# Reshaping a minibinder against a dehydratase subunit

The target is a dehydratase medium subunit from Bacillota: MNNKPSINIYYSNLIKDHSLYTQLLWGIEEEGLPYQCVSKELNNALELAYAAAESSRLSVGIGIDSTGDIILHYQKLDKDKPLFKINIDEGYANLRKLGANSARLIKGIPFKSFEENIEFQEYMKEEKFKVLHDVKNKNTKKENIDLKKIVTAVIEKLYGEGV

The starting binder is a three-helix miniprotein of 67 residues: SSKSEIEELREKVQKLQDELAQLKDKEAAKKAEKAIKEQMKKASPEQEQLLRQIYVFILVQLDKLQQ

Here is the predicted structure of the unmutated complex.
């Protein structure tokens, strides 16, 4: 019974109000995949997510710690390089999207994009302070390394070999 | 602006994910895996994060093809 395929969600036992995370579960349910939630004595979202992915027959794990960090991981990724990381302070829409993306990974369909907290970031830029805590929106900004070129090279590799 | 540029890249990533989801040739999937890993080594942290999304789709497809 416990060996049935499921997305595993490991969460810190320091989290007392589980209702804050209901949108995560709704996101998984709307995509139609099973999940299991397990309380753990560890309070590190990355370690929880990776352990959850290792225990999942679907190889997909979600970790939640008491700081509100939520990490989506996949067993075959490097432990330190998870697929997605959000914080509950980003809003319930991103929580729902993370849940949906855990199921979409298994279904092999494109991920939903997370919403940015643009109003807060615009406010912070106006008041002070670039050096903020913030790199969450910080692209490396127009570096010469162009993601378009990388994606194009992969597409050419996939299709150009047929020529 | 830069937001429009990011949206274009996200659209291209989604299109590639769709094509990879339809990939049924195990050899082609393995070649794609190697190509993505090579690009991830050259990428900045932000670019690597997007490429990792593509990489994981290839891994999932390989698992399906190995059944």

The binder's third helix lies across a largely hydrophobic target patch formed by Tyr74, Leu77, Leu83, Phe84, Leu105 and Phe111, bordered by Lys76 and Lys81. Its first two helices meet the target's loop around Pro110 and the helical stretch from Leu147 to Tyr159. Every residue numbered above 67 belongs to the target.

All structures and binding effects here come from computation, not laboratory measurement.

## 1. R52A and Q53N

In helix 3, the binder's Arg52 rests against the target's Leu77 and Lys81 and hydrogen-bonds to the Pro82 backbone, while Gln53 contacts Leu83, Phe84 and Phe111. Shortening both gives a far worse predicted binder. The mutant has no reliable pose, so lost reach into the patch is only a plausible explanation.

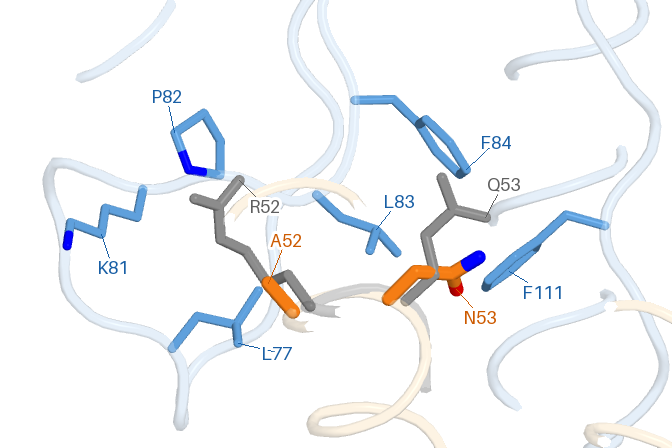
R52A and Q53N laid onto the earlier pose near Leu77, Pro82 and Phe111, with old side chains gray, new ones orange and target residues blue. Only one of the repeated predictions is pictured each time, with dashes for its possible hydrogen bonds; the text follows the consensus of the predictions, so the two can differ.

## 2. E8W and Q14M

In helix 1, Glu8 has no stable partner, while Gln14 touches the target's Pro110 and hydrogen-bonds to the Phe111 backbone. The predicted call is no real difference. Trp8 settles against Lys148 and Val151, but Met14 loses the hydrogen bond and only grazes Pro110 and Ser113. Gain and loss may cancel.

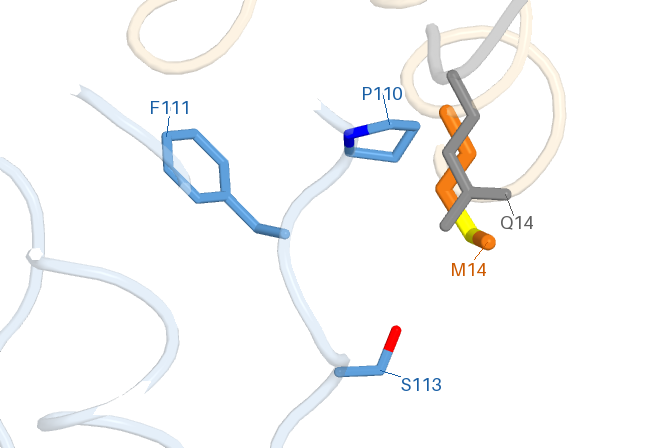
Q14M beside the target's Pro110, Phe111 and Ser113.

## 3. Q14I and Q53N

Both of these binder glutamines contact the target's Phe111, one from helix 1 and one from helix 3. Introducing the substitutions decreases predicted affinity, and the pose becomes uncertain. Isoleucine's side chain cannot hydrogen-bond and asparagine is shorter than glutamine, so either could be responsible.

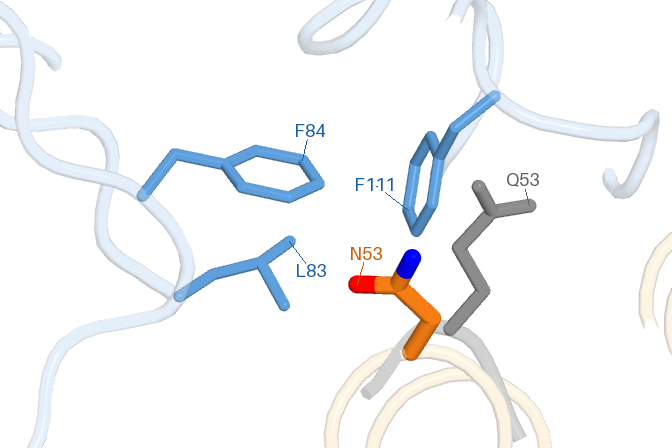
Q53N beside the target's Leu83, Phe84 and Phe111.

## 4. R52A

This mutant removes only the arginine that reaches the target's Leu77, Lys81 and Pro82. Modelled affinity stands below that of the running best. Ala52 just brushes Leu83, and the binder's Val56 loses Phe111. Arginine probably serves twice, packing with its long stem and bonding with its tip. The larger drop in mutant 1 suggests that Q53N adds its own cost.

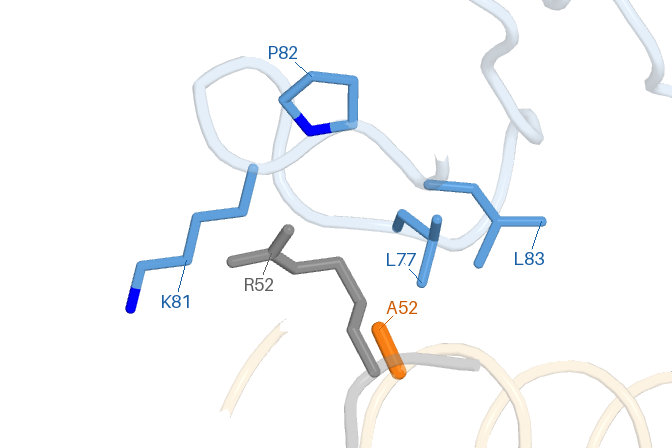
R52A beside the target's Leu77, Lys81, Pro82 and Leu83.

## 5. L9R, E46L and L51N

The binder's Leu9 lies against the target's Leu147 and Lys148, Leu51 meets Ile150, and Glu46 has no lasting contact. The result is a much worse binder in the prediction, with no dependable pose. Replacing two leucines with polar residues may spoil hydrophobic packing, either against the target helix or within the binder.

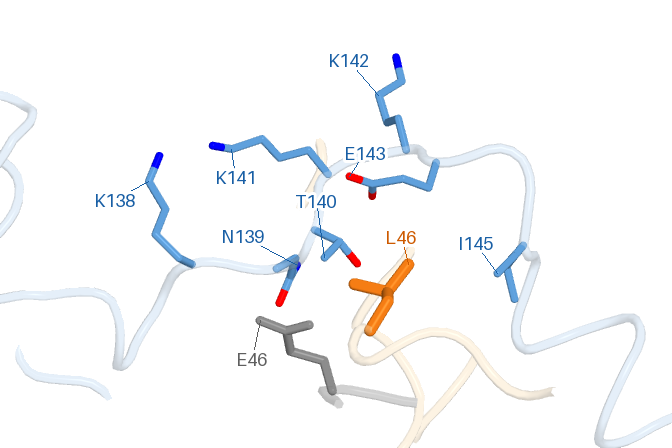
E46L laid onto the earlier pose, near the target's Lys138 to Glu143 and Ile145.

## 6. F57H and L59N

In helix 3, Phe57 covers the target's Gly108, Ile109 and Phe111, and Leu59 meets Tyr74 and Lys76. The computed call is no appreciable difference. His57 keeps Gly108 and Phe111 and hydrogen-bonds to the Ile109 backbone, while Asn59 retains leucine's partners. These positions seem to tolerate polar side chains that preserve most of the packing.

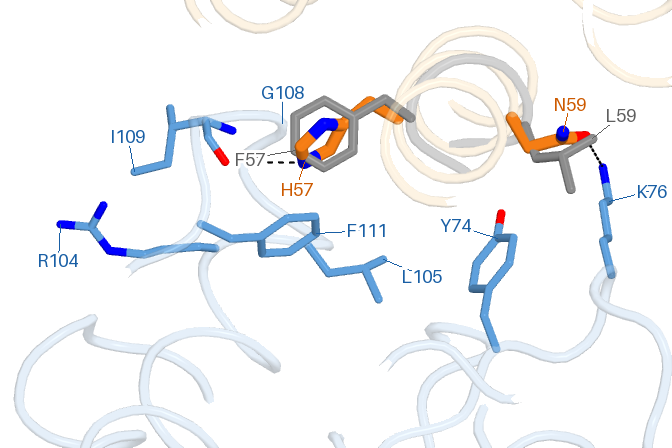
F57H and L59N among the target's Tyr74, Lys76, Gly108, Ile109 and Phe111.

## 7. E19R, A21P and Q47N

The binder's Glu19 hydrogen-bonds to the target's Tyr159, Ala21 grazes Gly108, and Gln47 contacts Leu147 and Ile150. Introducing the substitutions leaves predicted affinity about unchanged. Arg19 stays against Tyr159, bonding through its backbone, while Pro21 and Asn47 contribute little. A new contact between the binder's Leu23 and the target's Leu158 may help offset losses, including Gln14's hydrogen bond.

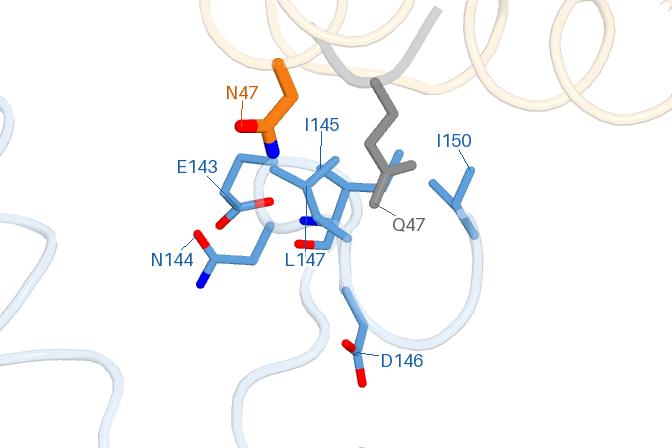
Q47N near the target's Glu143, Asn144, Leu147 and Ile150.

## 8. E48R and Q49A

In helix 3, Glu48 forms a salt bridge with the target's Lys81, and Gln49 hydrogen-bonds to the Leu83 backbone. Predicted affinity after these substitutions stands far below that of the running best, and no convincing pose emerges. Arginine would put a positive charge beside Lys81 just as alanine removes a hydrogen bond, though their effects cannot be separated.

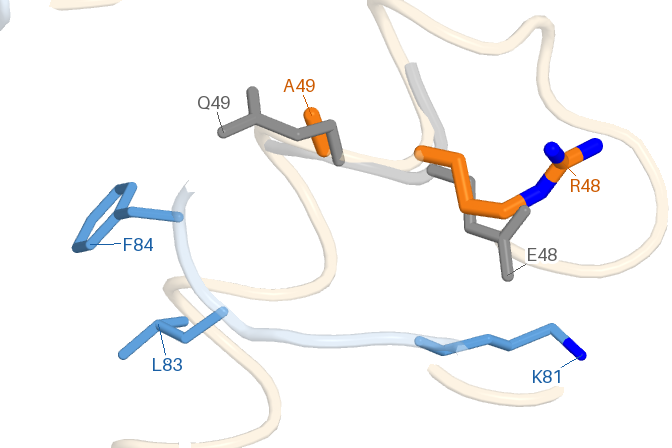
E48R and Q49A beside the target's Lys81, Leu83 and Phe84.

## 9. E8M, K12V and V56H

The binder's Glu8 is free and Lys12 skims the target's Val151, whereas Val56 nestles among Tyr74, Leu83, Leu105 and Phe111. The model gives a far worse binder and cannot place it with confidence. A larger, polar histidine in that hydrophobic hollow is the likeliest cause, although the other substitutions may contribute.

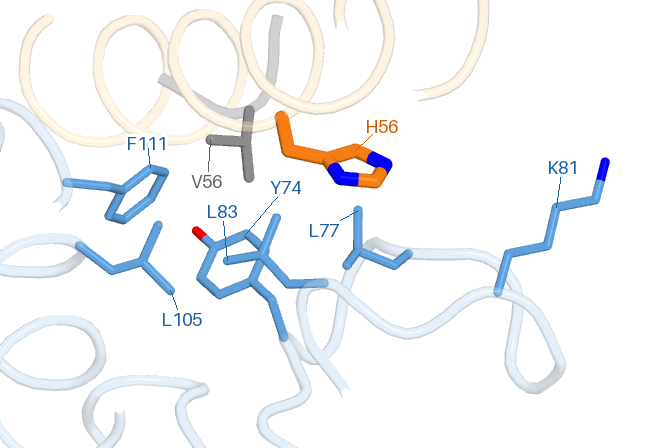
V56H among the target's Tyr74, Leu83, Leu105 and Phe111.

## 10. D18G

Asp18, in binder helix 1, leans on the target's Pro110. The predicted call for D18G is better, and this mutant becomes the running best. Gly18 only brushes Gly108 and Pro110, but the binder's Ala21 now packs against Gly108 and Asp63 against Lys76, while Gln49 loses its hydrogen bond. Removing a charged side chain from beside a nonpolar loop may let the helix sit more comfortably.

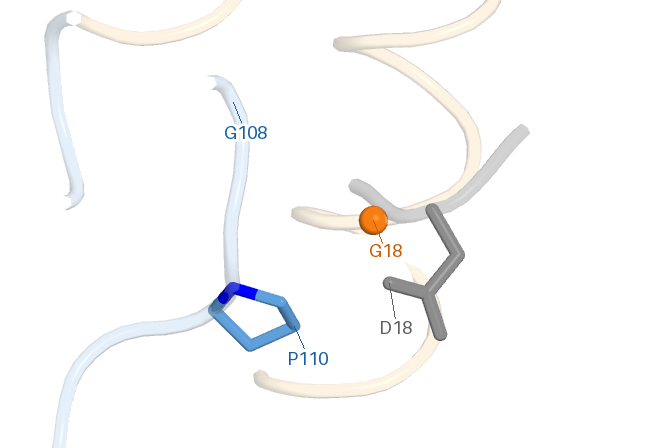
D18G beside the target's Gly108 and Pro110.

## 11. Q39V, V56A and F57H

Gln39, in helix 2, touches the target's Ile150. Val56 occupies the hollow around Leu83, and Phe57 spans Leu105, Gly108, Ile109 and Phe111. Introducing these substitutions increases predicted affinity, and all three are carried forward.

Val39 keeps Ile150, Ala56 contacts just Leu83, and His57 holds Gly108 and Phe111. The binder shifts, bringing its Glu5 against Asn144 and its Glu8 into a salt bridge with Lys148, while Glu48 draws away from Lys81. Smaller side chains may permit this new seating, but no single substitution can take the credit.

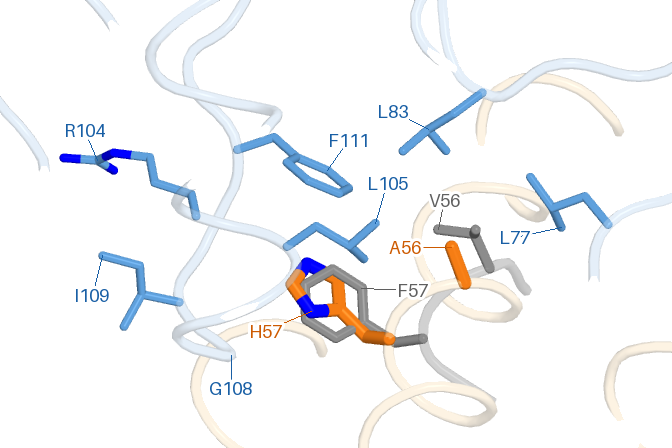
V56A and F57H near the target's Leu83, Leu105, Gly108 and Phe111.

## 12. Q14H, A35K and E48G

The binder's Gln14 contacts the target's Pro110 and bonds to the Phe111 backbone, Ala35 has no steady partner, and Glu48 now only skims Lys81. Computed affinity stands below that of the running best. His14 keeps Pro110 without the hydrogen bond, Lys35 grazes Ala153, and Gly48 makes no lasting contact. The shifted pose gains hydrogen bonds elsewhere, so the contacts do not readily explain the decline. Glycine may weaken helix 3.

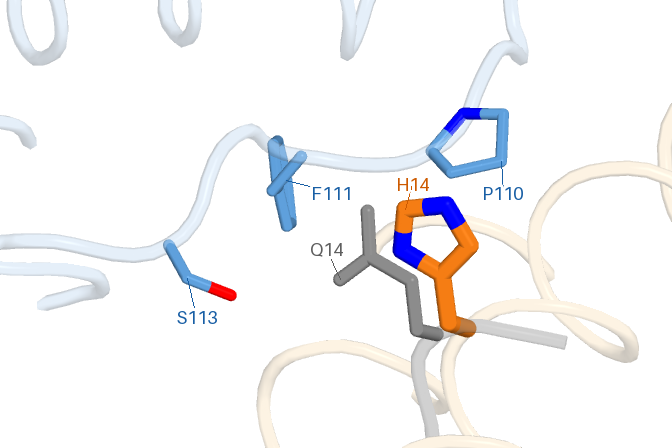
Q14H beside the target's Pro110, Phe111 and Ser113.

## 13. L16Y and A21S

In helix 1, Leu16 packs against the target's Ile155, and Ala21 lightly touches Gly108. The pair yields a better predicted binder and joins the running best. Tyr16 retains Ile155, while Ser21 presses against Gly108 and hydrogen-bonds to its backbone. The binder's Leu59 also gains Leu77. A small hydroxyl suits an exposed loop backbone, though tyrosine's larger surface could matter too.

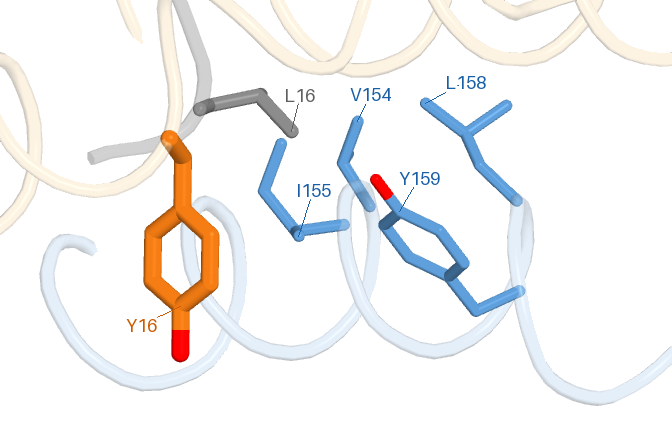
L16Y near the target's Val154, Ile155, Leu158 and Tyr159.

## 14. Q14K and Q53F

The binder's Gln14 bonds to the target's Phe111 backbone, and Gln53 lies against Phe84 and Phe111. The modelled call is far worse. Phe53 adds Leu83, but Lys14 makes only glancing contacts, and the pose moves, breaking Ser21's hydrogen bond and pulling Leu59 off Leu77. The bulky ring may gain local packing at the expense of the overall fit.

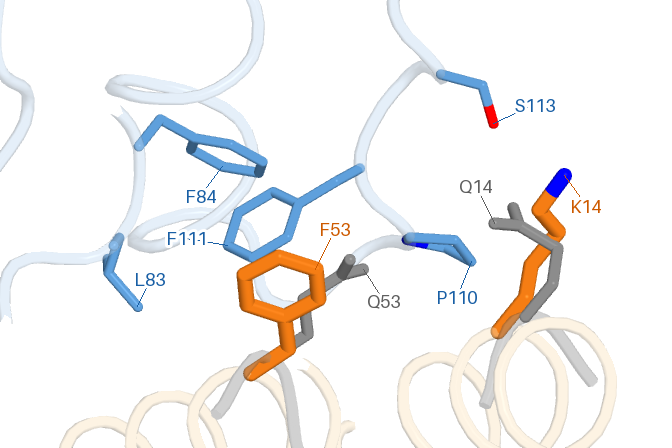
Q14K and Q53F near the target's Leu83, Phe84, Pro110 and Phe111.

## 15. S4K

Ser4 sits in a loop at the binder's N-terminus, with no stable target contact. Introducing S4K leaves predicted affinity essentially unchanged. The pose shifts, but Lys4 finds no partner either, which probably explains why its charge matters little.

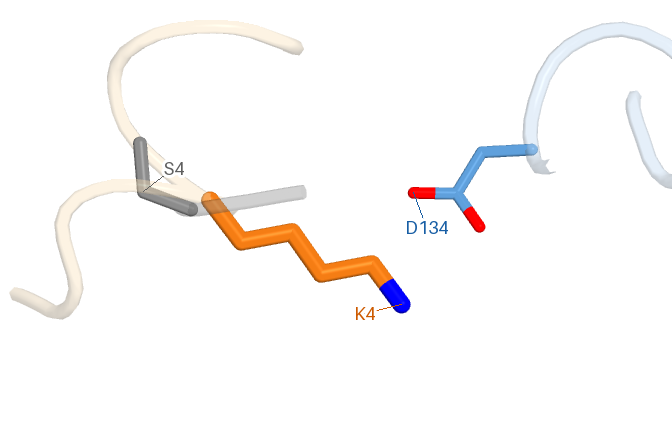
S4K near the target's Asp134, with the old binder laid onto the new pose.

## 16. V13S, I36T and Q53F

The binder's Val13 has no steady target contact, Ile36 grazes Val151, and Gln53 meets Phe84 and Phe111. Expected affinity stands below that of the running best. Ser13 stays free, Thr36 brushes Val154, and Phe53 again adds Leu83. As the pose shifts, the binder's Glu5, Gln17 and Glu19 lose packing contacts. This repeated pattern casts suspicion on Phe53, although the polar substitutions could also loosen the binder's core.

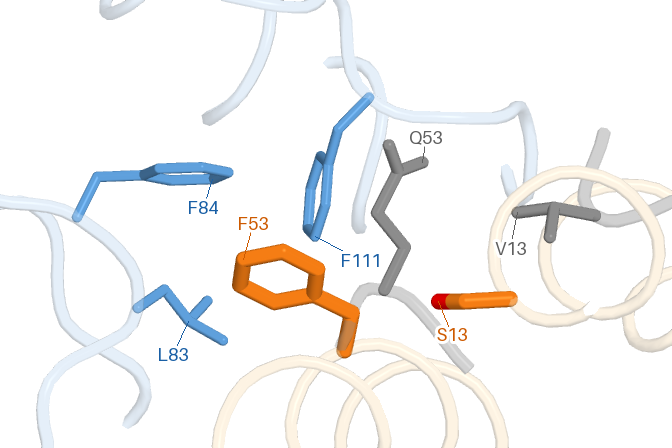
V13S and Q53F, shown with the target's Leu83, Phe84 and Phe111.

## 17. K12L, Q14K and V39Q

The binder's Lys12 skims the target's Thr152, Gln14 bonds to the Phe111 backbone, and Val39 packs against Leu147 and Ile150. The prediction is a worse binder. Leu12 gains Lys148 and Val151, but Lys14 loses the hydrogen bond and the restored Gln39 keeps only Ile150. In the altered pose, those losses may outweigh the added hydrophobic contact.

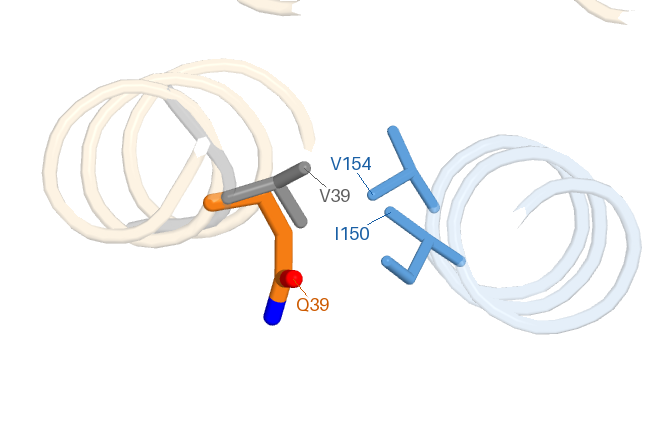
V39Q near the target's Ile150 and Val154, with the old binder laid onto the new pose.

## 18. K31A

Lys31, in binder helix 2, began with a salt bridge to the target's Glu161 but has no steady partner in the running best. The predicted call for K31A is no real difference. Ala31 is equally free, and the pose shifts, parting the binder's Gln47 from Leu147. The lysine appears dispensable by this stage.

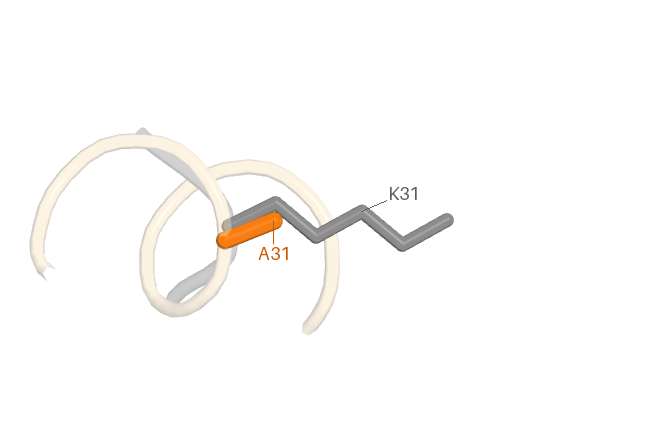
K31A with the old binder laid onto the new pose, and no target residue close enough to be drawn.

## What the target wants from a binder

The overall best is mutant 13, which carries L16Y, D18G, A21S, Q39V, V56A and F57H. It has a confidently modelled interface and is predicted to bind far better than the starting design.

Its sequence is: SSKSEIEELREKVQKYQGELSQLKDKEAAKKAEKAIKEVMKKASPEQEQLLRQIYAHILVQLDKLQQ

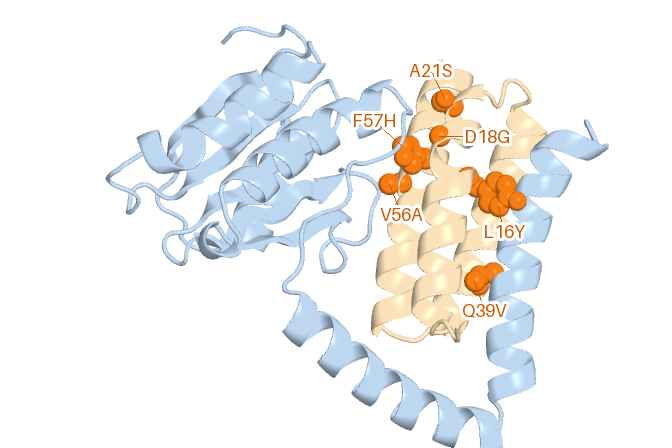
The final complex, with the target pale blue, the binder pale orange and side chains that differ from the start as orange spheres.

The predictions favor a third helix fitted closely to the target's hydrophobic patch. Binder position 52 needs arginine's reach to Lys81 and the Pro82 backbone, and position 53 does best as glutamine against Phe84 and Phe111. A small nonpolar residue suits 56, and histidine fits 57. The binder's Tyr55, Leu59 and Val60 cover Tyr74, Leu77 and Leu105, while Asp63 pairs with Lys76.

Along the target's Gly108 to Phe111 loop, the models favor backbone hydrogen bonds from the binder's Gln14, Gln17 and Ser21, with glycine rather than aspartate at 18. Against the target's Leu147 to Tyr159 helix, they favor hydrophobic packing from Tyr16, Leu23, Ala32 and Val39, flanked by Glu8 at Lys148 and Glu19 at Tyr159. Binder positions 4 and 31 appear tolerant.

The clearest thing to avoid is trimming Arg52 to alanine. Other warnings come from combined substitutions and are less certain: asparagine or phenylalanine at 53, histidine at 56, arginine at 48, polar residues at 9 and 51, and replacements for Gln14. Extra contact at one position does not by itself improve predicted binding, so each substitution is best judged by how the whole binder sits.